Mutating a nanobody against a LuxR-related regulator from Vibrio nigripulchritudo

The starting design is a 113-residue nanobody set against helices and loops of a LuxR C-terminal-related transcriptional regulator from Vibrio nigripulchritudo. All structures and outcomes here are computed, not measured.

Target sequence: MLLKFKTSRLEMQNHQLSPFKGVFPELTEKQFSVLHRYAIGGTVLSIASELACSQDNVRAHLNASKNKLEVANNHELRTVYLTRVMCLVASHLCI

Starting nanobody: EVQLVESGGGVVQPGGSLRLSCVASRIDVSRAVMAWYRQTPGNQRDWLATIYSLGLKWYADSVKGRFTVSRDNAKNTVYLQMNSLRPEDTALYYCRDNVRDYWGQGTLVTVSS

A model of the two together, with the target as the first chain:
């Protein structure tokens, strides 16, 4: 049955990410979209292509996210992302 | 159904303090991402503070050092301690479950000299 799951995935990805956006209330929707893709392994180039914007725009969003999340570099940015997401996951794994 | 009920708002002079409470039903605040927001006239809800399930806390720059978010898991309640209040803190304050997107009805805080 899951194999028949319809893949409007490009259209549905942002809706499926809405709970994760609530974990980052500091960020705009665009900043969060960039951060999410970056944290799961995206590069500035790949994110720019996927979001149809310039690489400078992606870098600006990443820099804004670093400022809002009070981290010094992109490594710490991924760490904050993972830490907050793990808090969310922990709240849903206990049965 | 999930309900969030805020209380503790009122009128206070500048420099004063208030503690807001948000009592939750049918969700467990110890396992939620709970946040406080405020809304001034002009249709803007501003994020203020978040407390995460593992105890991490984050604050907007405008309230950092003056406001403290906390929770009491036994009472299923989230608090916002507001110190050094300013007239610009006058707003309707909301509690929210950020992930499930449930909002309370709000409690009014007025800071006036």
């Amino acid at each position: 049955m899951l194999l028949k799951f319809k893949t409007s995935r490009l259209e549905m990805q942002n809706h499926q990410l809405s709970p994760f956006k609530g974990v980052f209330p500091e960020l705009t929707e665009k900043q969060f979209s960039v951060l999410h893709r970056y944290a799961i392994g995206g590069t500035v180039l790949s994110i720019a292509s996927e979001l149809a914007c310039s690489q400078d725009n992606v870098r600006a969003h990443l820099n804004a996210s670093k400022n809002k999340l009070e981290v010094a570099n992109n490594h710490e940015l991924r760490t904050v992302y993972l830490t907050r997401v793990m808090c969310l996951v922990a709240s849903h794994l206990c049965i | 159904e999930v309900q969030l009920v805020e209380s503790g708002g009122g009128v206070v002079q500048p420099g004063g303090s208030l503690r807001l409470s948000c009592v939750a039903s049918r969700i467990d605040v110890s396992r939620a991402v709970m946040a406080w927001y405020r809304q001034t006239p002009g249709n803007q809800r501003d994020w203020l503070a978040t407390i995460y399930s593992l105890g991490l806390k984050w604050y907007a720059d405008s309230v950092k050092g003056r406001f403290t978010v906390s929770r009491d898991n036994a009472k299923n309640t989230v608090y916002l301690q507001m110190n050094s209040l300013r007239p610009e803190d006058t707003a309707l304050y909301y509690c929210r479950d950020n992930v499930r997107d449930y909002w309370g009805q709000g409690t009014l805080v007025t800071v006036s000299s």

Residues are numbered sequentially along each chain, not by an antibody scheme. In the nanobody's CDR2, Tyr52, Ser53 and Leu54 gather around the target's Cys87, while Trp58 lies against the target's Leu69, Glu70 and Arg84. Arg31 of CDR1 meets the target's Ser91, and Asn98 and Val99 of CDR3 reach its Gly22, Pro19 and Leu88. From the framework, Trp47 covers the target's Pro25 and Glu26, and Lys64 forms a salt bridge with its Glu70, which also lies near the like charge of the nanobody's Asp61. Each variant mutates the nanobody and is compared with the best design so far.

Asn98Leu, in CDR3, is inferior by the score. Asn98 rests against the target's Gly22 and hydrogen-bonds to its backbone. A leucine side chain cannot form such a bond, and the model finds no reliable placement for the variant.

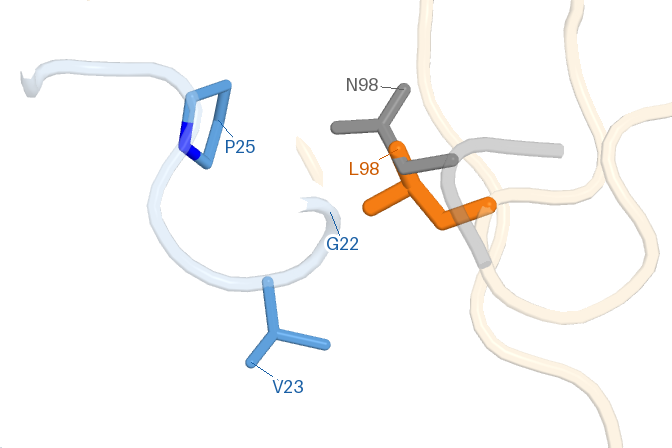
Asn98Leu near Gly22, Val23 and Pro25, with the old side chain gray, the new one orange and target residues blue. Throughout, dashed lines are the polar contacts of just the one model drawn; the text follows the consensus of the predictions, so the two can differ.

Tyr52Ser, in CDR2, is predicted to destabilize the complex. The tyrosine touches the target's Val23, Arg84 and Cys87 and hydrogen-bonds to Arg84 and the Val23 backbone. Serine keeps a hydroxyl but probably lacks the reach, and the pose becomes uncertain.

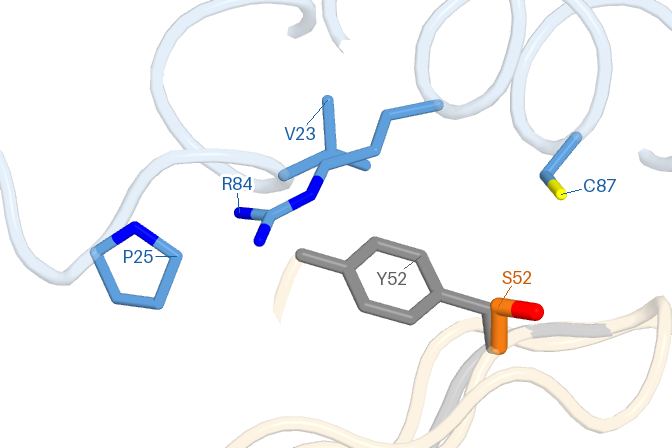
Tyr52Ser with the target's Val23, Pro25, Arg84 and Cys87.

Arg31Lys, in CDR1, leaves the score about level and is not kept. Lysine still leans on the target's Ser91 but loses arginine's hydrogen bonds to it. The nanobody's Ser53 gains a bond to Ser91, which may compensate.

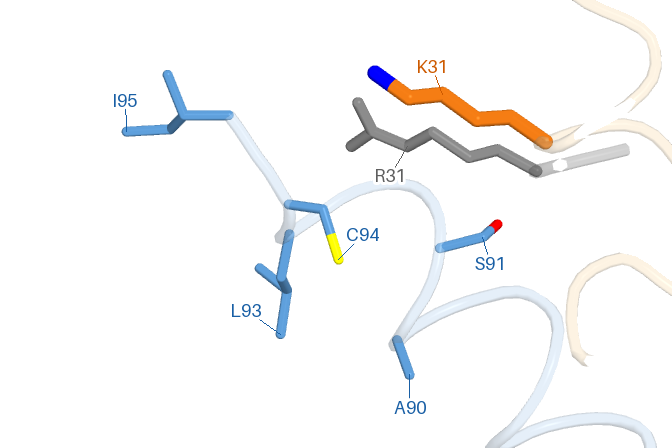
Arg31Lys beside the target's Ala90, Ser91 and Cys94.

With Tyr52Phe, the nanobody is less likely to bind, by the model, and has no dependable pose. Phenylalanine keeps the ring and removes only the hydroxyl, suggesting that tyrosine's hydrogen bonding to the target's Val23 and Arg84 matters.

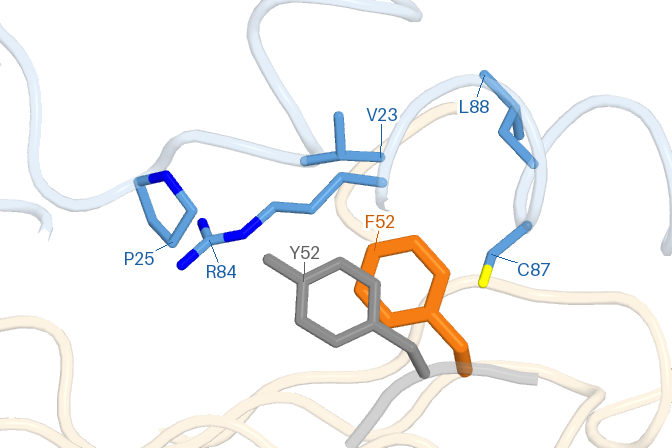
Tyr52Phe among the target's Val23, Arg84, Cys87 and Leu88.

Asn98Asp is inferior by the score, and its placement is unresolved. Aspartate has nearly the shape of asparagine, but it is charged and its side chain cannot donate a hydrogen bond, which the target's Gly22 backbone may require.

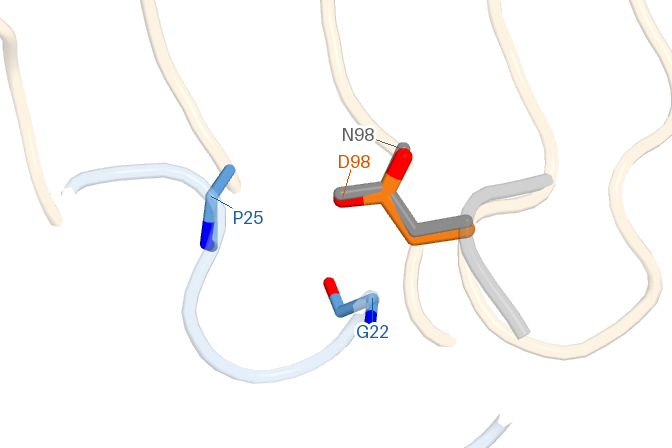
Asn98Asp laid onto the earlier pose, by the target's Gly22 and Pro25.

Val99Ala, in CDR3, is predicted to weaken the complex. Valine makes nonpolar contact with the target's Pro19 and Leu88. The smaller alanine plausibly covers less of this patch, though the pose is too uncertain to confirm it.

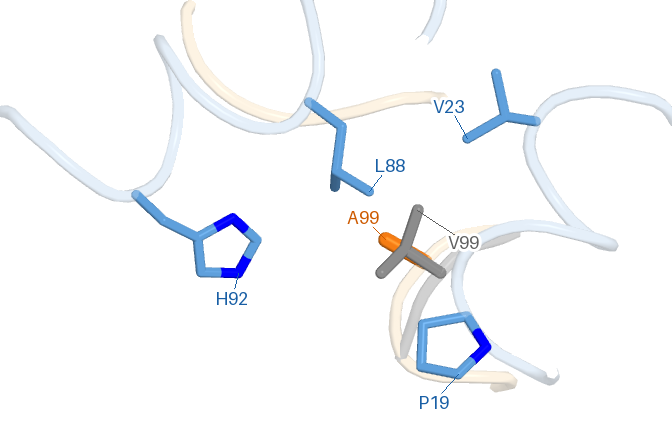
Val99Ala laid onto the earlier pose, near the target's Pro19, Val23, Leu88 and His92.

Asn98Gln makes binding less likely, by the model, which cannot settle on a pose. Glutamine retains the amide but carries it one carbon farther out, so the fit at the target's Gly22 seems to depend on length as well as chemistry.

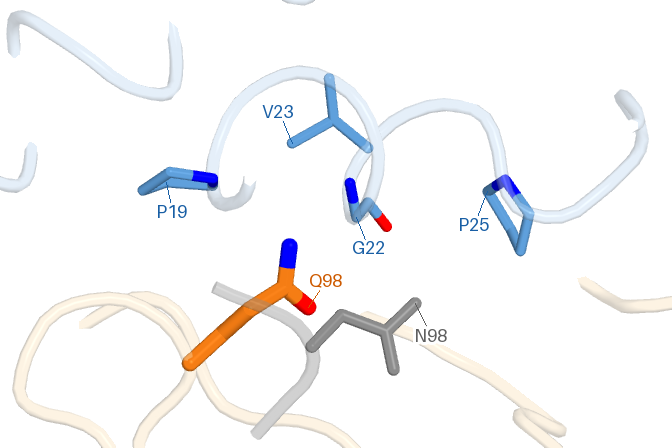
Asn98Gln with the target's Pro19, Gly22, Val23 and Pro25.

Leu54Trp, in CDR2, is far superior by the score and becomes the best design so far. Leucine touches only the target's Cys87, whereas tryptophan spreads across Arg84, Cys87 and Leu88. Burying more of this helix face under a broad ring is the likely benefit. Other contacts shift too: Ser53 trades its hydrogen bond to the target's Cys87 backbone for one to Ser91, Trp58 gains one to the target's Glu26, and Arg31 loses part of its hold on Ser91.

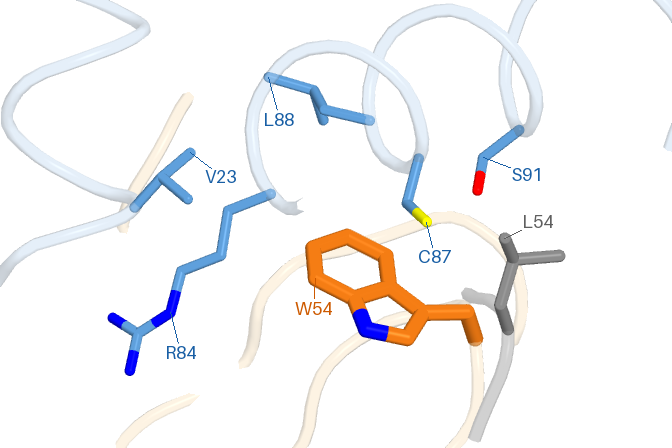
Leu54Trp with the target's Arg84, Cys87, Leu88 and Ser91.

On the design carrying Trp54, Asn98His is predicted to destabilize the complex greatly, leaving no trustworthy pose. Histidine can donate a hydrogen bond, but its ring may be too bulky for the spot asparagine occupies against the target's Gly22.

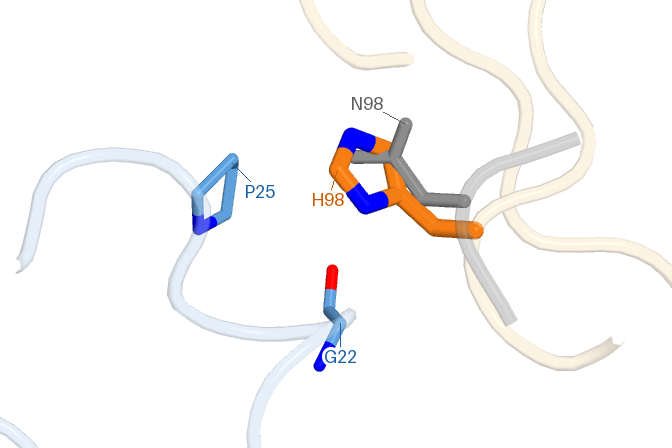
Asn98His next to the target's Gly22 and Pro25.

Tyr52Arg is far inferior by the score, and the model cannot place it with confidence. It replaces a ring that lies against the target's Val23 and Arg84 with a flexible, positive side chain, which Arg84 would be expected to repel.

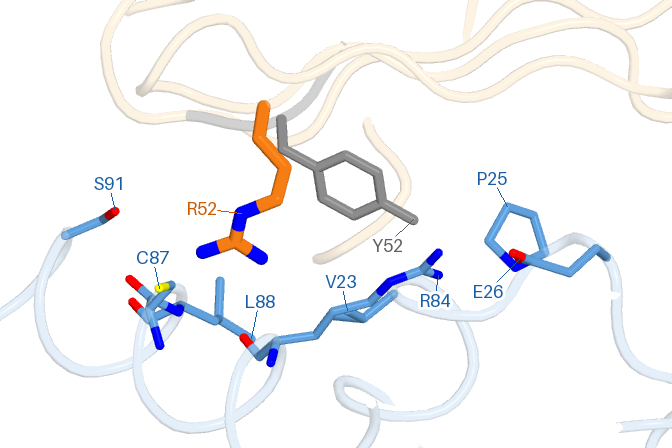
Tyr52Arg laid onto the earlier pose, among the target's Val23, Glu26, Arg84 and Cys87.

Thr50Ser, in CDR2, makes no appreciable difference to the score and is set aside. Both side chains only graze the target's Pro25, so the missing methyl seems to matter little. Trp58 gains some contact with the target's Glu26, without evident benefit.

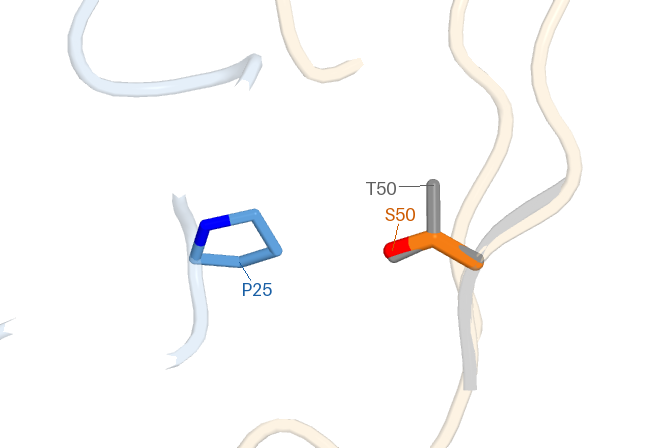
Thr50Ser beside the target's Pro25.

The Tyr52Leu variant is much less likely to bind, by the model. Leucine gives up tyrosine's hydrogen bonds and its contact with the target's Val23 and Arg84, settling against Cys87 and Leu88 instead. Trp54 slips from Arg84 and Leu88 toward the target's Ala90, and Ser53 loses its bond to Ser91. New contacts from the nanobody's Val33 and Leu56 apparently do not repay these losses.

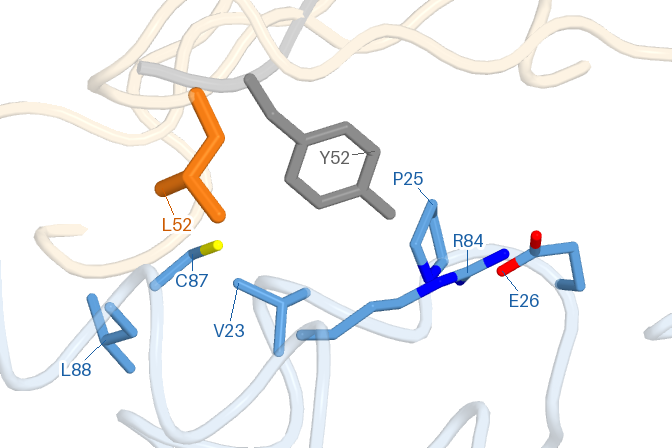
Tyr52Leu with the target's Val23, Arg84, Cys87 and Leu88.

Trp54Ala is predicted to destabilize the complex severely. Alanine only brushes the target's Cys87 and leaves Leu88 and Arg84 without the ring. Arg31 recovers its contacts with the target's Ser91 and Trp58 returns to Arg84, while Ser53 loses its bond to Ser91. The result supports the idea that position 54 needs a large nonpolar surface.

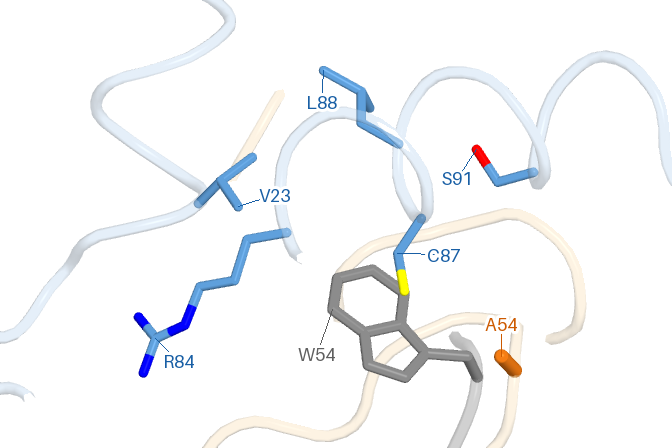
Trp54Ala facing the target's Arg84, Cys87 and Leu88.

Trp58Arg, in CDR2, is superior by the score and joins Trp54 in the best design so far. Tryptophan lies against the target's Leu69 and Glu70 and hydrogen-bonds to Glu26. Arginine forms salt bridges with both glutamates and a hydrogen bond to the Lys68 backbone. This charge pairing appears to outweigh both its closeness to the target's positive Arg84 and the loss of Val99's contact with Leu88.

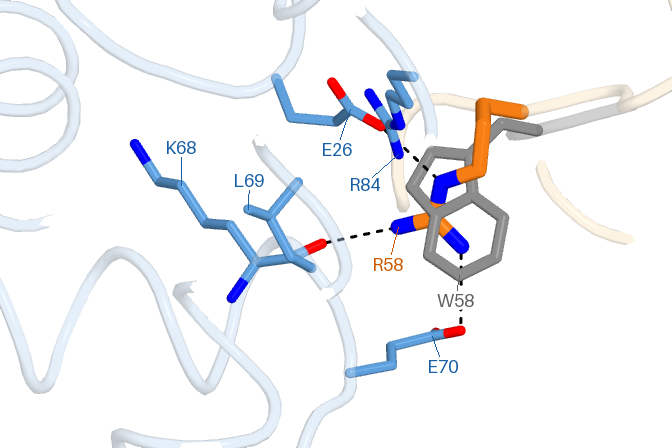
Trp58Arg with the target's Glu26, Lys68, Leu69, Glu70 and Arg84.

Added to Trp54 and Arg58, Tyr52Trp lowers the likelihood of binding, by the model. Tryptophan keeps the hydrogen bond to the target's Val23 backbone, still touches Val23 and Arg84, and also reaches Pro25. Thr50 and Arg58 gain contact too. The hydrogen bond to Arg84 is gone, however, and the extra surface does not seem to replace it.

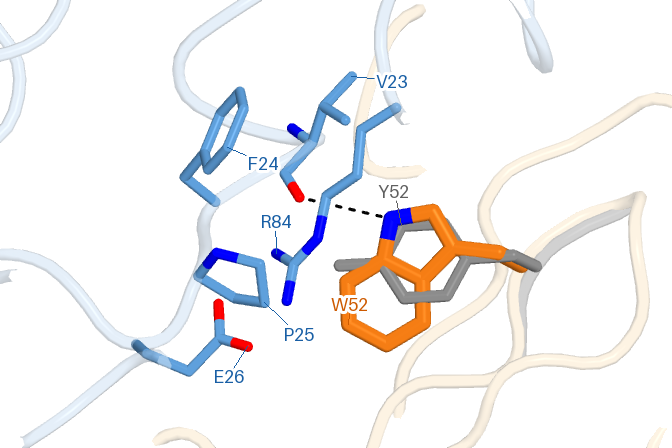
Tyr52Trp among the target's Val23, Phe24, Pro25 and Arg84.

Ser53Ala, in CDR2, is predicted to leave the complex about as stable as before, so serine stays. The hydrogen bond to the target's Ser91 dwindles to a faint touch, while Val99 regains the target's Leu88. That bond may contribute little, or the changes may cancel.

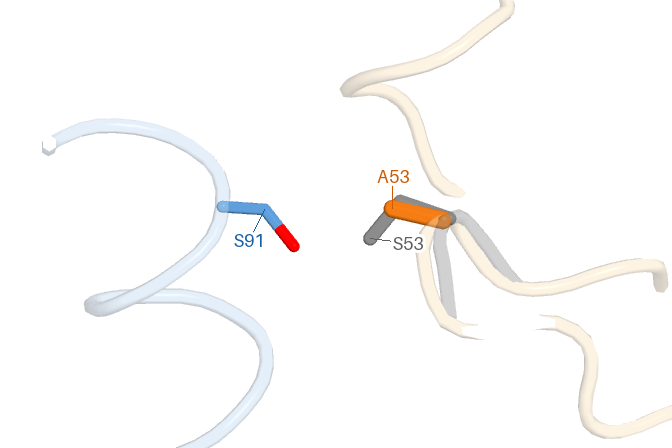
Ser53Ala beside the target's Ser91.

Arg58Asn is inferior by the score. The short, neutral asparagine hydrogen-bonds to the target's Glu26 but loses the salt bridges and the bond to the Lys68 backbone. Although Val99 touches Leu88 again, polarity alone seems a poor substitute for arginine's charge and reach.

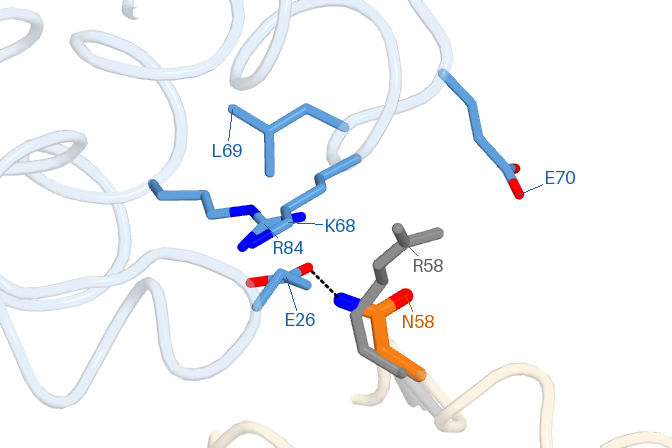
Arg58Asn with the target's Glu26, Lys68, Glu70 and Arg84.

Arg58Glu is predicted to destabilize the complex sharply. Glutamate gains a salt bridge with the target's Arg84 but sits near the like charge of Glu26 and forfeits arginine's partners. Tyr52 also loses its close fit against Arg84, while Val99 regains Leu88. The target's acidic residues appear to decide which charge suits this position.

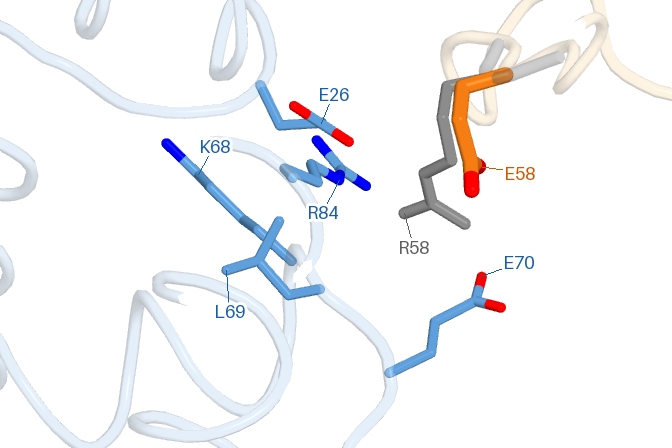
Arg58Glu near the target's Glu26, Glu70 and Arg84.

The best design overall is Leu54Trp+Trp58Arg. It is far superior to the start by the score, although the model is only moderately confident of its interface.

Final nanobody: EVQLVESGGGVVQPGGSLRLSCVASRIDVSRAVMAWYRQTPGNQRDWLATIYSWGLKRYADSVKGRFTVSRDNAKNTVYLQMNSLRPEDTALYYCRDNVRDYWGQGTLVTVSS

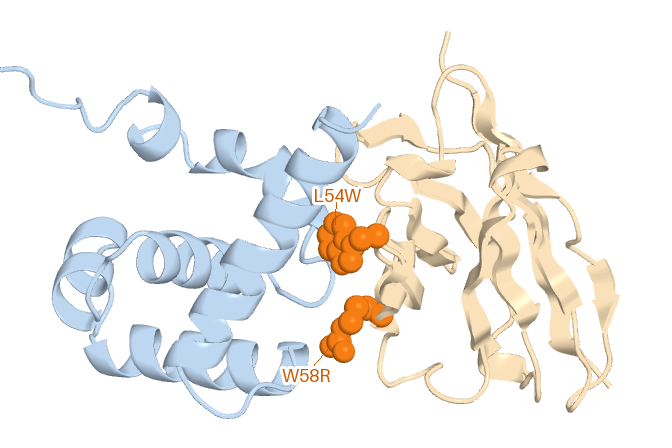
The final complex, with the target pale blue, the nanobody pale orange and the mutated side chains as orange spheres.

For this target, the predictions favor an interface carried mainly by CDR2. Position 54 does best with a broad aromatic side chain over the target's Arg84, Cys87 and Leu88, and position 58 with a long, positive one reaching its Glu26 and Glu70. Position 52 favors tyrosine, which combines ring contact with hydrogen bonds to the target's Val23 backbone and Arg84. In CDR3, position 98 favors the short, neutral amide of asparagine against the target's Gly22. The framework's Trp47 and Lys64 keep their contacts, but their importance is untested.

The predictions argue against every replacement tried for Tyr52 or Asn98, even close relatives, and against a small residue at 54 or a negative charge at 58. Trimming Val99 is also unfavorable in the starting design, though its contacts fade in the final one. Positions 31, 50 and 53 tolerate the conservative mutations tried, with no predicted gain.